# Changing a minibinder against a Flavobacterium response regulator

The starting design is a 64-residue minibinder with three helices, and it has no reliably predicted position on its target, a response regulator from Flavobacterium.

Target sequence, possibly a single domain of the protein: MNELRPIVLIDDDVDDIDMLIEAYKALPYKNELLTFHDSSEAYHYLTKNTVVPCLIISDMLMPKLTGLELYEKLRAFPGFKEYYIPFVFFSGAPVPPPTMGDNDLIMHYYFEKQCDFGELKKLLDTIIRQHSTVLEQ

Starting design: MSEELLLILIEFLIYVMQRRGPSKKYLRILIDALERYAEQSDDTERVAKFRELARELRAELDRQ

Computed backbone of the complex, before any changes:
Amino acid sequence: MNELRPIVLIDDDVDDIDMLIEAYKALPYKNELLTFHDSSEAYHYLTKNTVVPCLIISDMLMPKLTGLELYEKLRAFPGFKEYYIPFVFFSGAPVPPPTMGDNDLIMHYYFEKQCDFGELKKLLDTIIRQHSTVLEQ
Amino acid sequence: MSEELLLILIEFLIYVMQRRGPSKKYLRILIDALERYAEQSDDTERVAKFRELARELRAELDRQ
């Protein structure tokens, strides 16, 4: 049951993460939102805690650990990979072209942030709906 | 980070900067990825090209 499991949001841009927090508050979800400005801190939290999130939403281009690096490290971490936690990219960078890296994650789980708050909220809602119900099937 | 994922990251960063223009943040990430690829790859031609590119980008970053 995903109802009580947190959603993890990782984004090093302070303005972007604040806007996403406000967008999430405007949505009807009751899951705790855990936010990280530092991808390395997110990695340590996710690998050292007993709490299993229901969804990880990460920026792609971050200093220290990029979103791709974070994904790779988490998928390789013993114990973590057994939870099959959905991982999506939500980034200000444009959607990659189809020929880049023929990778299902990038092609199916990459979403471009919108500048408009209403559109941002709608897109965040779409991401959560797509991935929060899969874990219960 | 695997060599294949480093190539994807490098290609993506170049794509983004071509569309949005360079930034210091993106340049730093790209330089790091180029150097990390060059440290682990057997592709000597690409390693040489990536080292040269990293050097040029680092010089550009220092001028700003």

All structures and effects on binding described here are computed predictions, and none is a laboratory measurement. Each design is made from the best one so far, called the template, and compared with it. Changes are always to the binder.

## Design 1

Q: Is the K25->R variant predicted to strengthen or weaken binding to the target?

A: Predicted to weaken it. Arginine keeps the positive charge at this helix 2 position but spreads it over a broader group. Neither version docks convincingly, so contacts cannot explain the difference. The starting design remains the template.

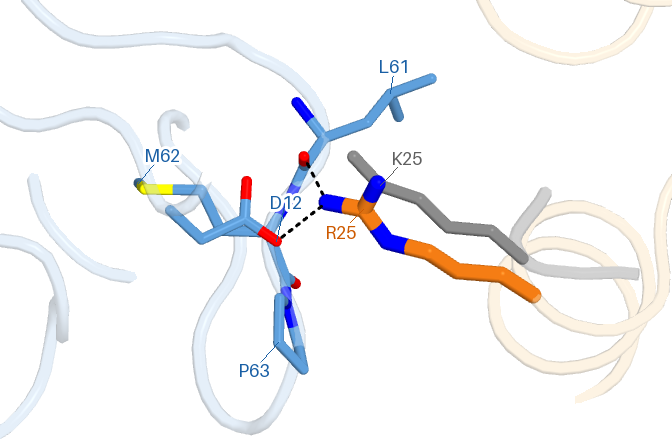
K25->R, with the old side chain in gray, the new one in orange and target residues D12, L61, M62 and P63 in blue. Dashes in these pictures mark polar contacts in a single prediction; some don't hold up in repeat predictions, and the text doesn't count them.

## Design 2

Q: Does E11->I help or hurt predicted binding?

A: Hurts. A negatively charged side chain on helix 1 becomes branched and hydrophobic. The binder's placement is uncertain before and after, leaving no clear structural reason. The template keeps E11.

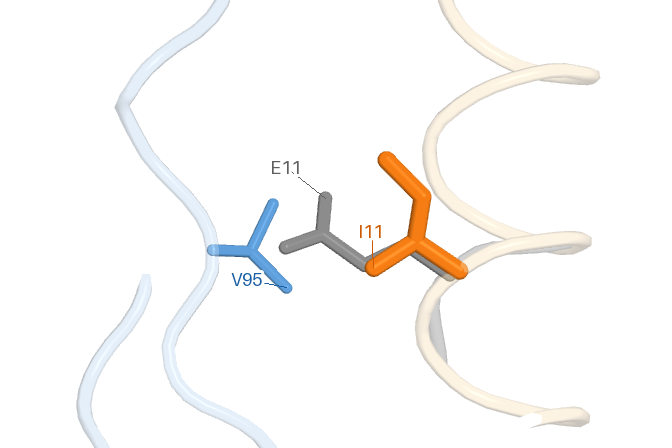
E11->I near target V95, with the old binder laid onto the new pose.

## Design 3

Q: Is predicted binding impaired by R36->Y?

A: Yes, impaired. Helix 2 trades a flexible, positive side chain for a neutral aromatic one. The binder still finds no definite site, so the cause is unclear, and R36 stays.

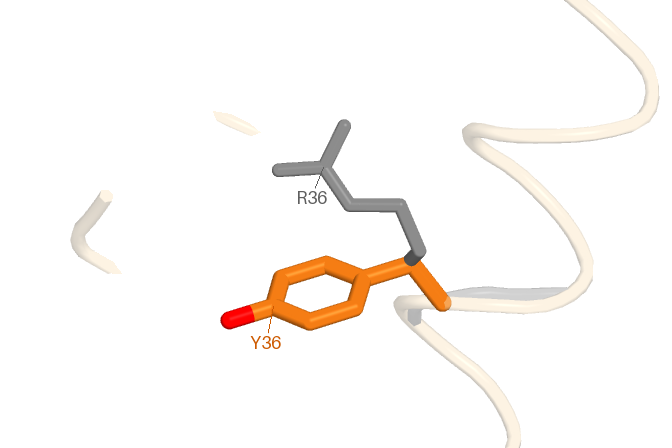
R36->Y, with the old binder laid onto the new pose and no target residue close enough to draw.

## Design 4

Q: Is the I8->F variant predicted to strengthen or weaken binding?

A: Predicted to strengthen it greatly. The previously unplaced binder now takes a defined position, with F8 on helix 1 resting against target L68, P96, M100 and I106. A broad aromatic ring probably covers this hydrophobic patch better than the shorter isoleucine can. This design becomes the template.

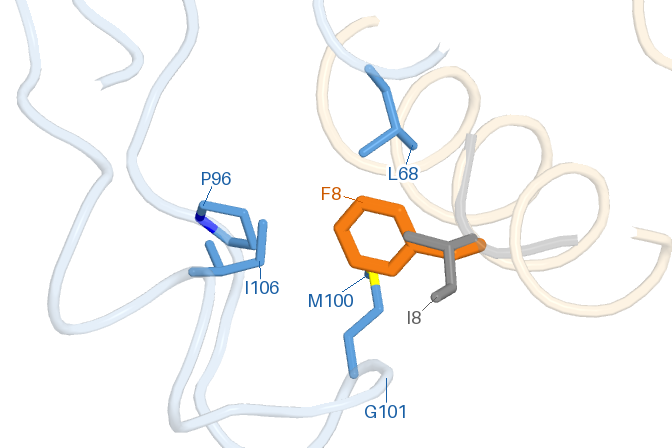
I8->F with target L68, P96, M100, G101 and I106.

## Design 5

Q: Does L5->S help or hurt in the prediction?

A: Helps. On helix 1, L5 lies against target L68 and E72, whereas S5 forms a hydrogen bond to E72. A small hydroxyl group plausibly suits that acidic neighbor better than a hydrocarbon does. Although binder I29 loses its contact with target P63, the change is carried forward.

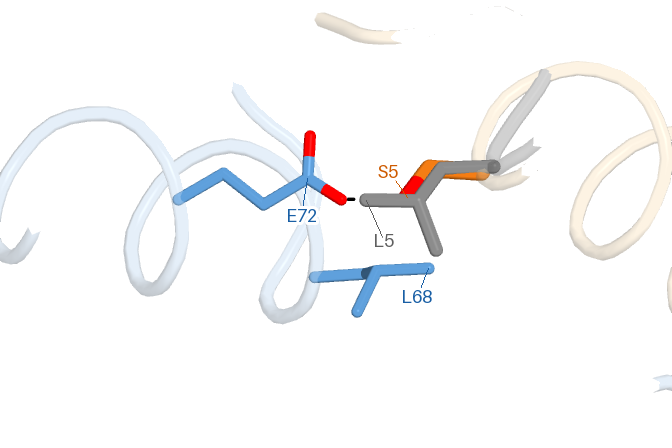
L5->S with target L68 and E72.

## Design 6

Q: Is modelled binding impaired by F12->N?

A: Yes, severely. F12 on helix 1 nestles among target M60, L61, A93, P96, M100 and Y110. With the small, polar asparagine there, the binder can no longer be placed reliably. In this template, the ring's hydrophobic packing appears to help hold the binder in position. The change is dropped.

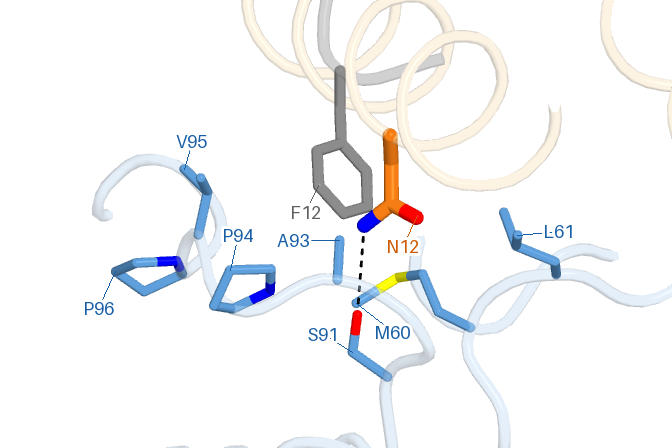
F12->N with target M60, L61, S91, A93, P94, V95 and P96.

## Design 7

Q: Is the F12->N/L13->A/D62->A variant predicted to strengthen or weaken binding?

A: Predicted to strengthen it. The binder shifts, and N12 replaces the ring's packing with hydrogen bonds to target S91 and Y110. Next door, A13 touches target L61, as L13 did. Binder position 62, on helix 3, has no lasting target contact in either form.

Elsewhere, binder F8 and L9 gain contact with target M60, and F8 reaches target P97 while leaving I106. Binder S5 loses its hydrogen bond to target E72, and binder E11 parts from target M100.

The same F12->N that hurts alone is thus part of an improvement here. One possibility is that the smaller A13 lets helix 1 settle where asparagine can find partners, but the effects of L13->A and D62->A are not separated. All three changes enter the template.

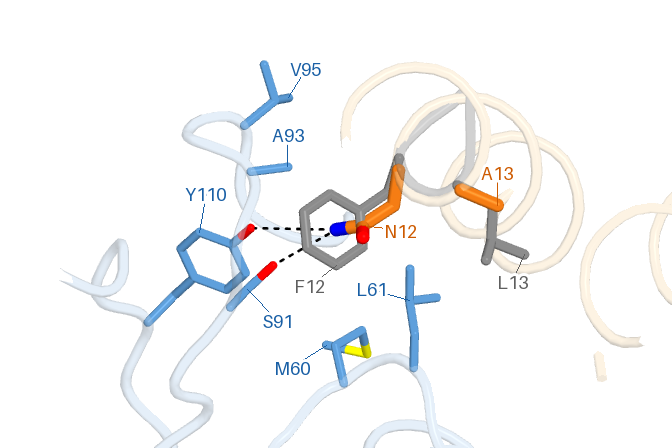
F12->N/L13->A with target M60, L61, S91, A93, V95 and Y110, the old binder laid onto the new pose.

## Design 8

Q: Is K25->P expected to help or hurt binding?

A: It hurts badly. K25 forms a salt bridge with target D12 and leans on target P63, while the proline variant has no dependable docking position. Proline removes the charge and lacks a backbone hydrogen-bond donor, so it may also disturb helix 2. The template keeps K25.

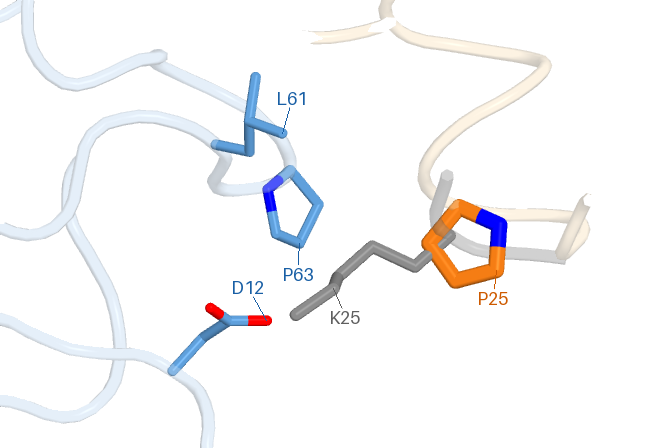
K25->P with target D12, L61 and P63.

## Design 9

Q: Is predicted binding impaired by L34->I/Q40->I?

A: Not at all; it's enhanced. Neither helix 2 position touches the target consistently, before or after, so contacts do not explain the gain. An effect on the binder's own packing is possible, and neither change can be credited alone. Both are carried forward.

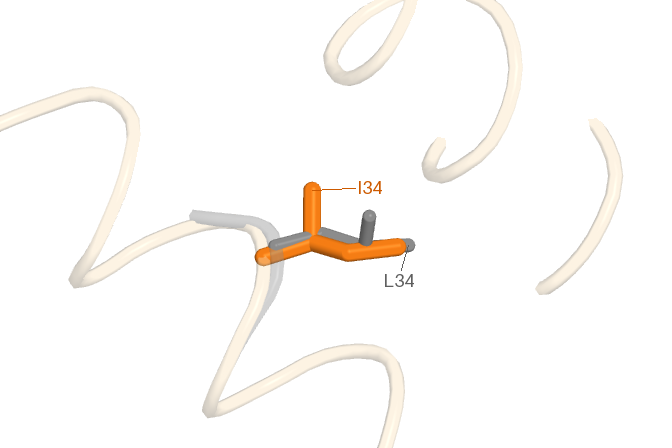
L34->I, with no target residue near enough to draw.

## Design 10

Q: Is the N12->Y/D42->S variant predicted to strengthen or weaken binding?

A: Predicted to weaken it sharply. Y12 keeps a hydrogen bond to target Y110, loses the one to S91, and presses against target M60, L61, A93, P96, M100 and Y110. Binder position 42, in a loop, makes no regular target contact either way.

Binder F8 exchanges target P97 and P98 for M100 and I106, binder L9 leaves target M60, and binder E11 regains target M100. The bulky tyrosine may force this rearrangement, though this design alone cannot divide the blame. Neither change is kept.

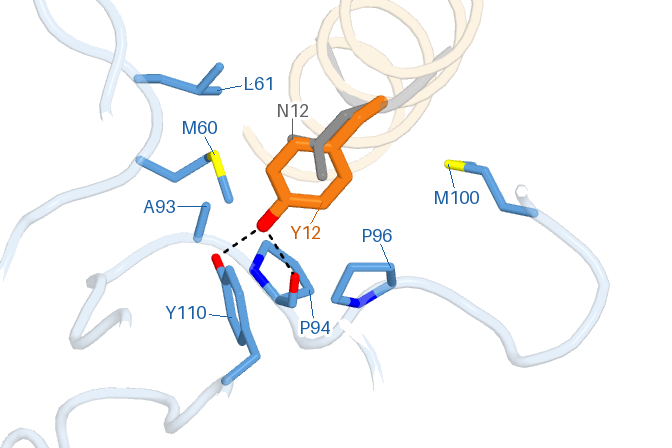
N12->Y with target M60, L61, A93, P94, P96, M100 and Y110, the old binder laid onto the new pose.

## Design 11

Q: Does F8->Y help or hurt computed binding?

A: Hurts. F8 sits among target M60, L68, P96, P97 and P98. Y8 loses L68 from that set, touches target V95, and hydrogen-bonds to the V95 backbone and target Y110. The new bonds may not repay the lost packing and the cost of taking a hydroxyl out of water. F8 stays.

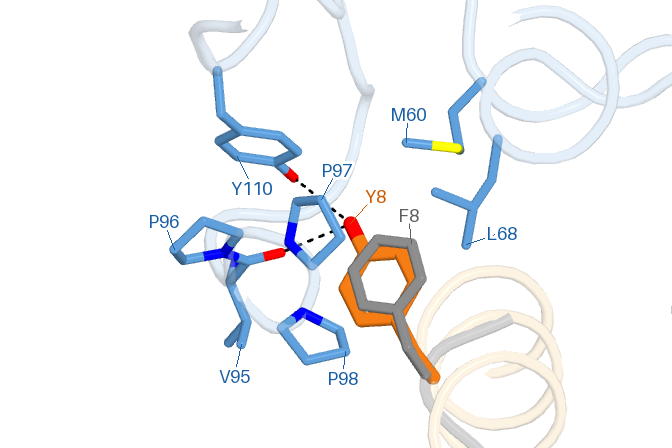
F8->Y with target M60, L68, V95, P96, P97, P98 and Y110.

## Design 12

Q: Is predicted binding impaired by L9->A/Y15->V?

A: Yes, heavily. In the template, L9 covers target M60, T66 and L68, while Y15, further along helix 1, lies against target A93 and P94. Shrinking both leaves the binder without a clear position. Lost packing is the likely cause, but each change's share is unknown. Both are dropped.

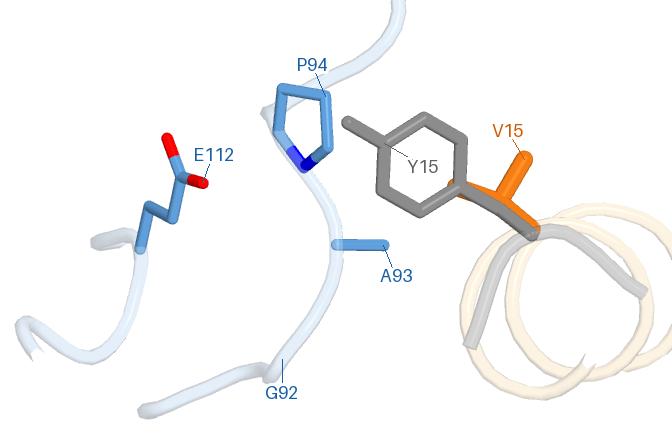
Y15->V with target G92, A93, P94 and E112.

## Design 13

Q: Is the F8->M variant predicted to strengthen or weaken binding?

A: Predicted to weaken it. Methionine retains the contacts with target M60, L68, P97 and P98 but loses P96. It is still hydrophobic, yet a flexible chain probably matches this run of prolines less well than a flat ring. The template is unchanged.

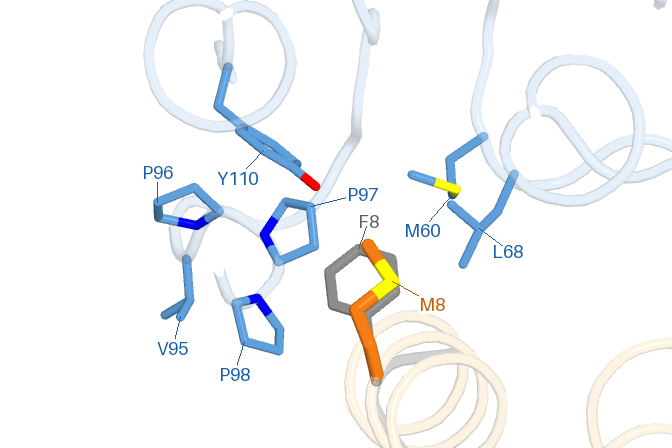
F8->M with target M60, L68, V95, P96, P97, P98 and Y110.

## Design 14

Q: Does F8->W help or hurt in the prediction?

A: Hurts, by a wide margin. Tryptophan keeps all of phenylalanine's partners, adds target V95 and Y110, and hydrogen-bonds to the target backbone at V95 and P96. However, binder L9 loses target M60 and L68, and binder N12 loses its bond to target Y110. The larger ring seems to gain contacts at its neighbors' expense, and the template keeps F8.

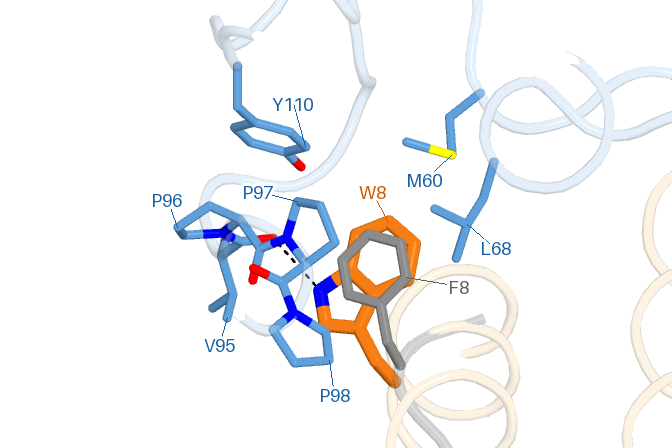
F8->W with target M60, L68, V95, P96, P97, P98 and Y110.

## Design 15

Q: Is modelled binding impaired by M1->R?

A: Yes, impaired. M1, in the loop that begins the binder, rests on target L68 and E69. Although arginine could in principle pair with that glutamate, R1 makes no persistent target contact. The lost methionine packing probably goes uncompensated. M1 stays.

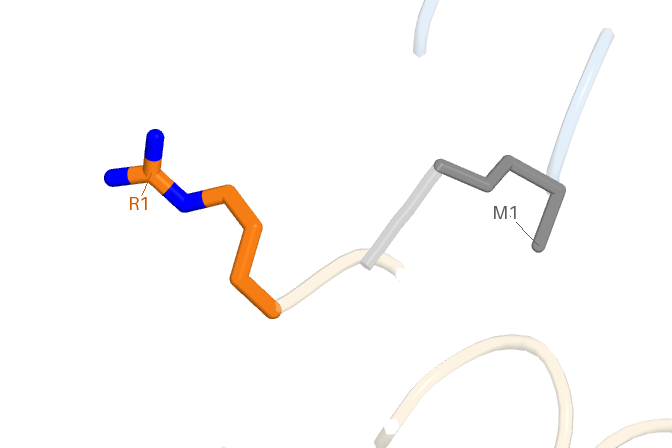
M1->R, with the old binder laid onto the new pose and no target residue close enough to draw.

## Design 16

Q: Is the A13->R variant predicted to strengthen or weaken binding?

A: Predicted to weaken it greatly. A13 on helix 1 sits against target L61, and with arginine the binder's placement becomes uncertain. Both leucine and alanine can make this contact, which suggests that a long, charged side chain is poorly suited to the hydrophobic spot. A13 is retained.

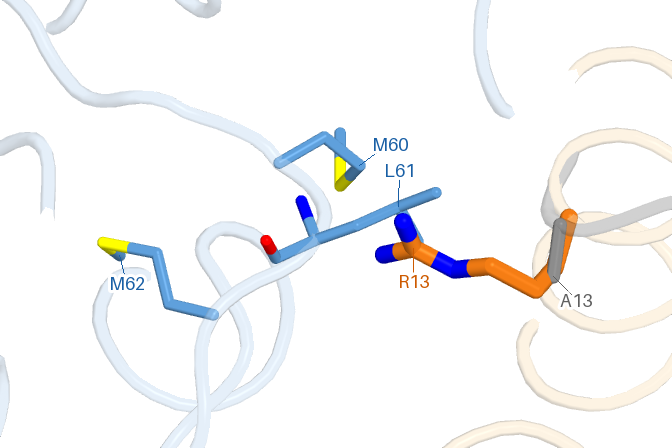
A13->R with target M60, L61 and M62, the variant laid onto the earlier design's pose.

## Design 17

Q: Does F8->R/L9->V help or hurt predicted binding?

A: Hurts severely. R8 touches target P98 and hydrogen-bonds to the P96 backbone, but gives up the ring's packing against M60, L68, P96 and P97. The shorter V9 keeps target T66 and L68 without reaching M60.

Binder E11 gains target V95, while binder N12 loses its bond to target Y110. Binder R20 loses its salt bridge with target D16 and also moves away from the like-charged target K113. Poorer hydrophobic packing may unsettle the whole helix, though the two changes cannot be judged separately. Neither is kept.

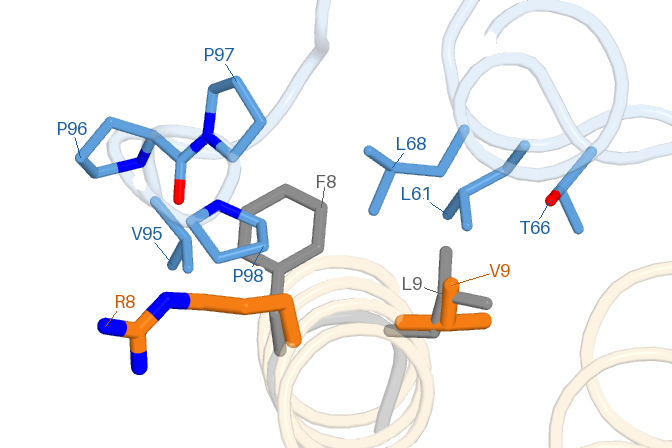
F8->R/L9->V with target L61, T66, L68, V95, P96, P97 and P98.

## Design 18

Q: Is computed binding impaired by N12->Y alone?

A: Yes, greatly. Y12 lies against target M60, L61, A93, P96, M100 and Y110, and bonds to Y110 and the P94 backbone, but the S91 bond disappears. The binder shifts: F8 leaves target M60, P97 and P98 for M100 and I106, and binder E11 also meets M100.

The tyrosine is therefore enough to cause a loss like that in design 10, without D42->S. The contacts resemble those seen with F12, suggesting that a ring here favors the earlier arrangement over the template's better one. N12 stays.

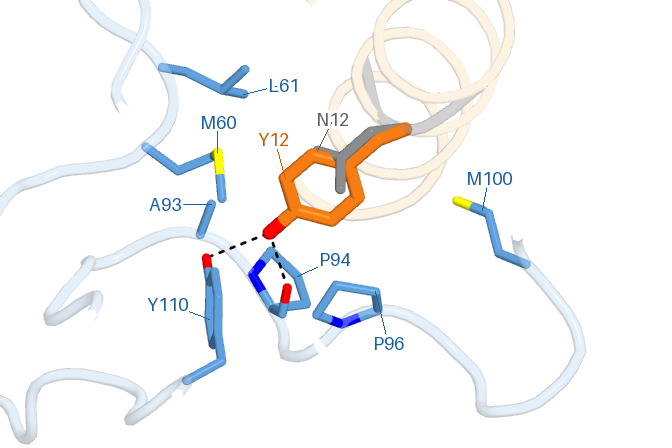
N12->Y with target M60, L61, A93, P94, P96, M100 and Y110, the old binder laid onto the new pose.

## The best design

Design 9 is the best overall, with a confidently modelled interface and far better predicted binding than the start. It carries L5->S/I8->F/F12->N/L13->A/L34->I/Q40->I/D62->A.

Final sequence: MSEESLLFLIENAIYVMQRRGPSKKYLRILIDAIERYAEISDDTERVAKFRELARELRAELARQ

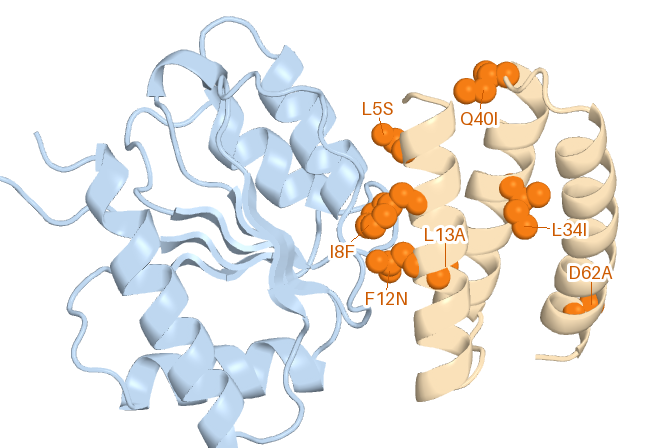
The whole final complex, with the target in pale blue, the binder in pale orange and side chains that differ from the start as orange spheres.

## What this target wants from a binder

The predictions favor a largely hydrophobic face on helix 1, laid across target M60, L61, L68 and the proline-rich loop. At binder position 8, phenylalanine does better than isoleucine, methionine, tyrosine or tryptophan. Binder L9 and Y15 extend the packing and should not be shrunk together, while methionine is preferred to arginine at position 1.

At binder position 12, the favored residue is a small, polar asparagine that reaches target S91 and Y110. Its advantage appears only in the company of binder A13 and A62, of which just A13 touches the target.

Around this core, binder K25 pairs with target D12, binder R20 with target D16, and binder R36 with target E69, suggesting that positive side chains suit these positions. Binder V16, Y26 and I29 also lie against target L61, though no change tests them.

The predictions argue against proline at binder position 25, arginine at 13, tyrosine at 12, and arginine at 8 combined with valine at 9. They also caution against judging a side chain by its own contacts, since a larger one can add hydrogen bonds and still leave its neighbors fitting worse.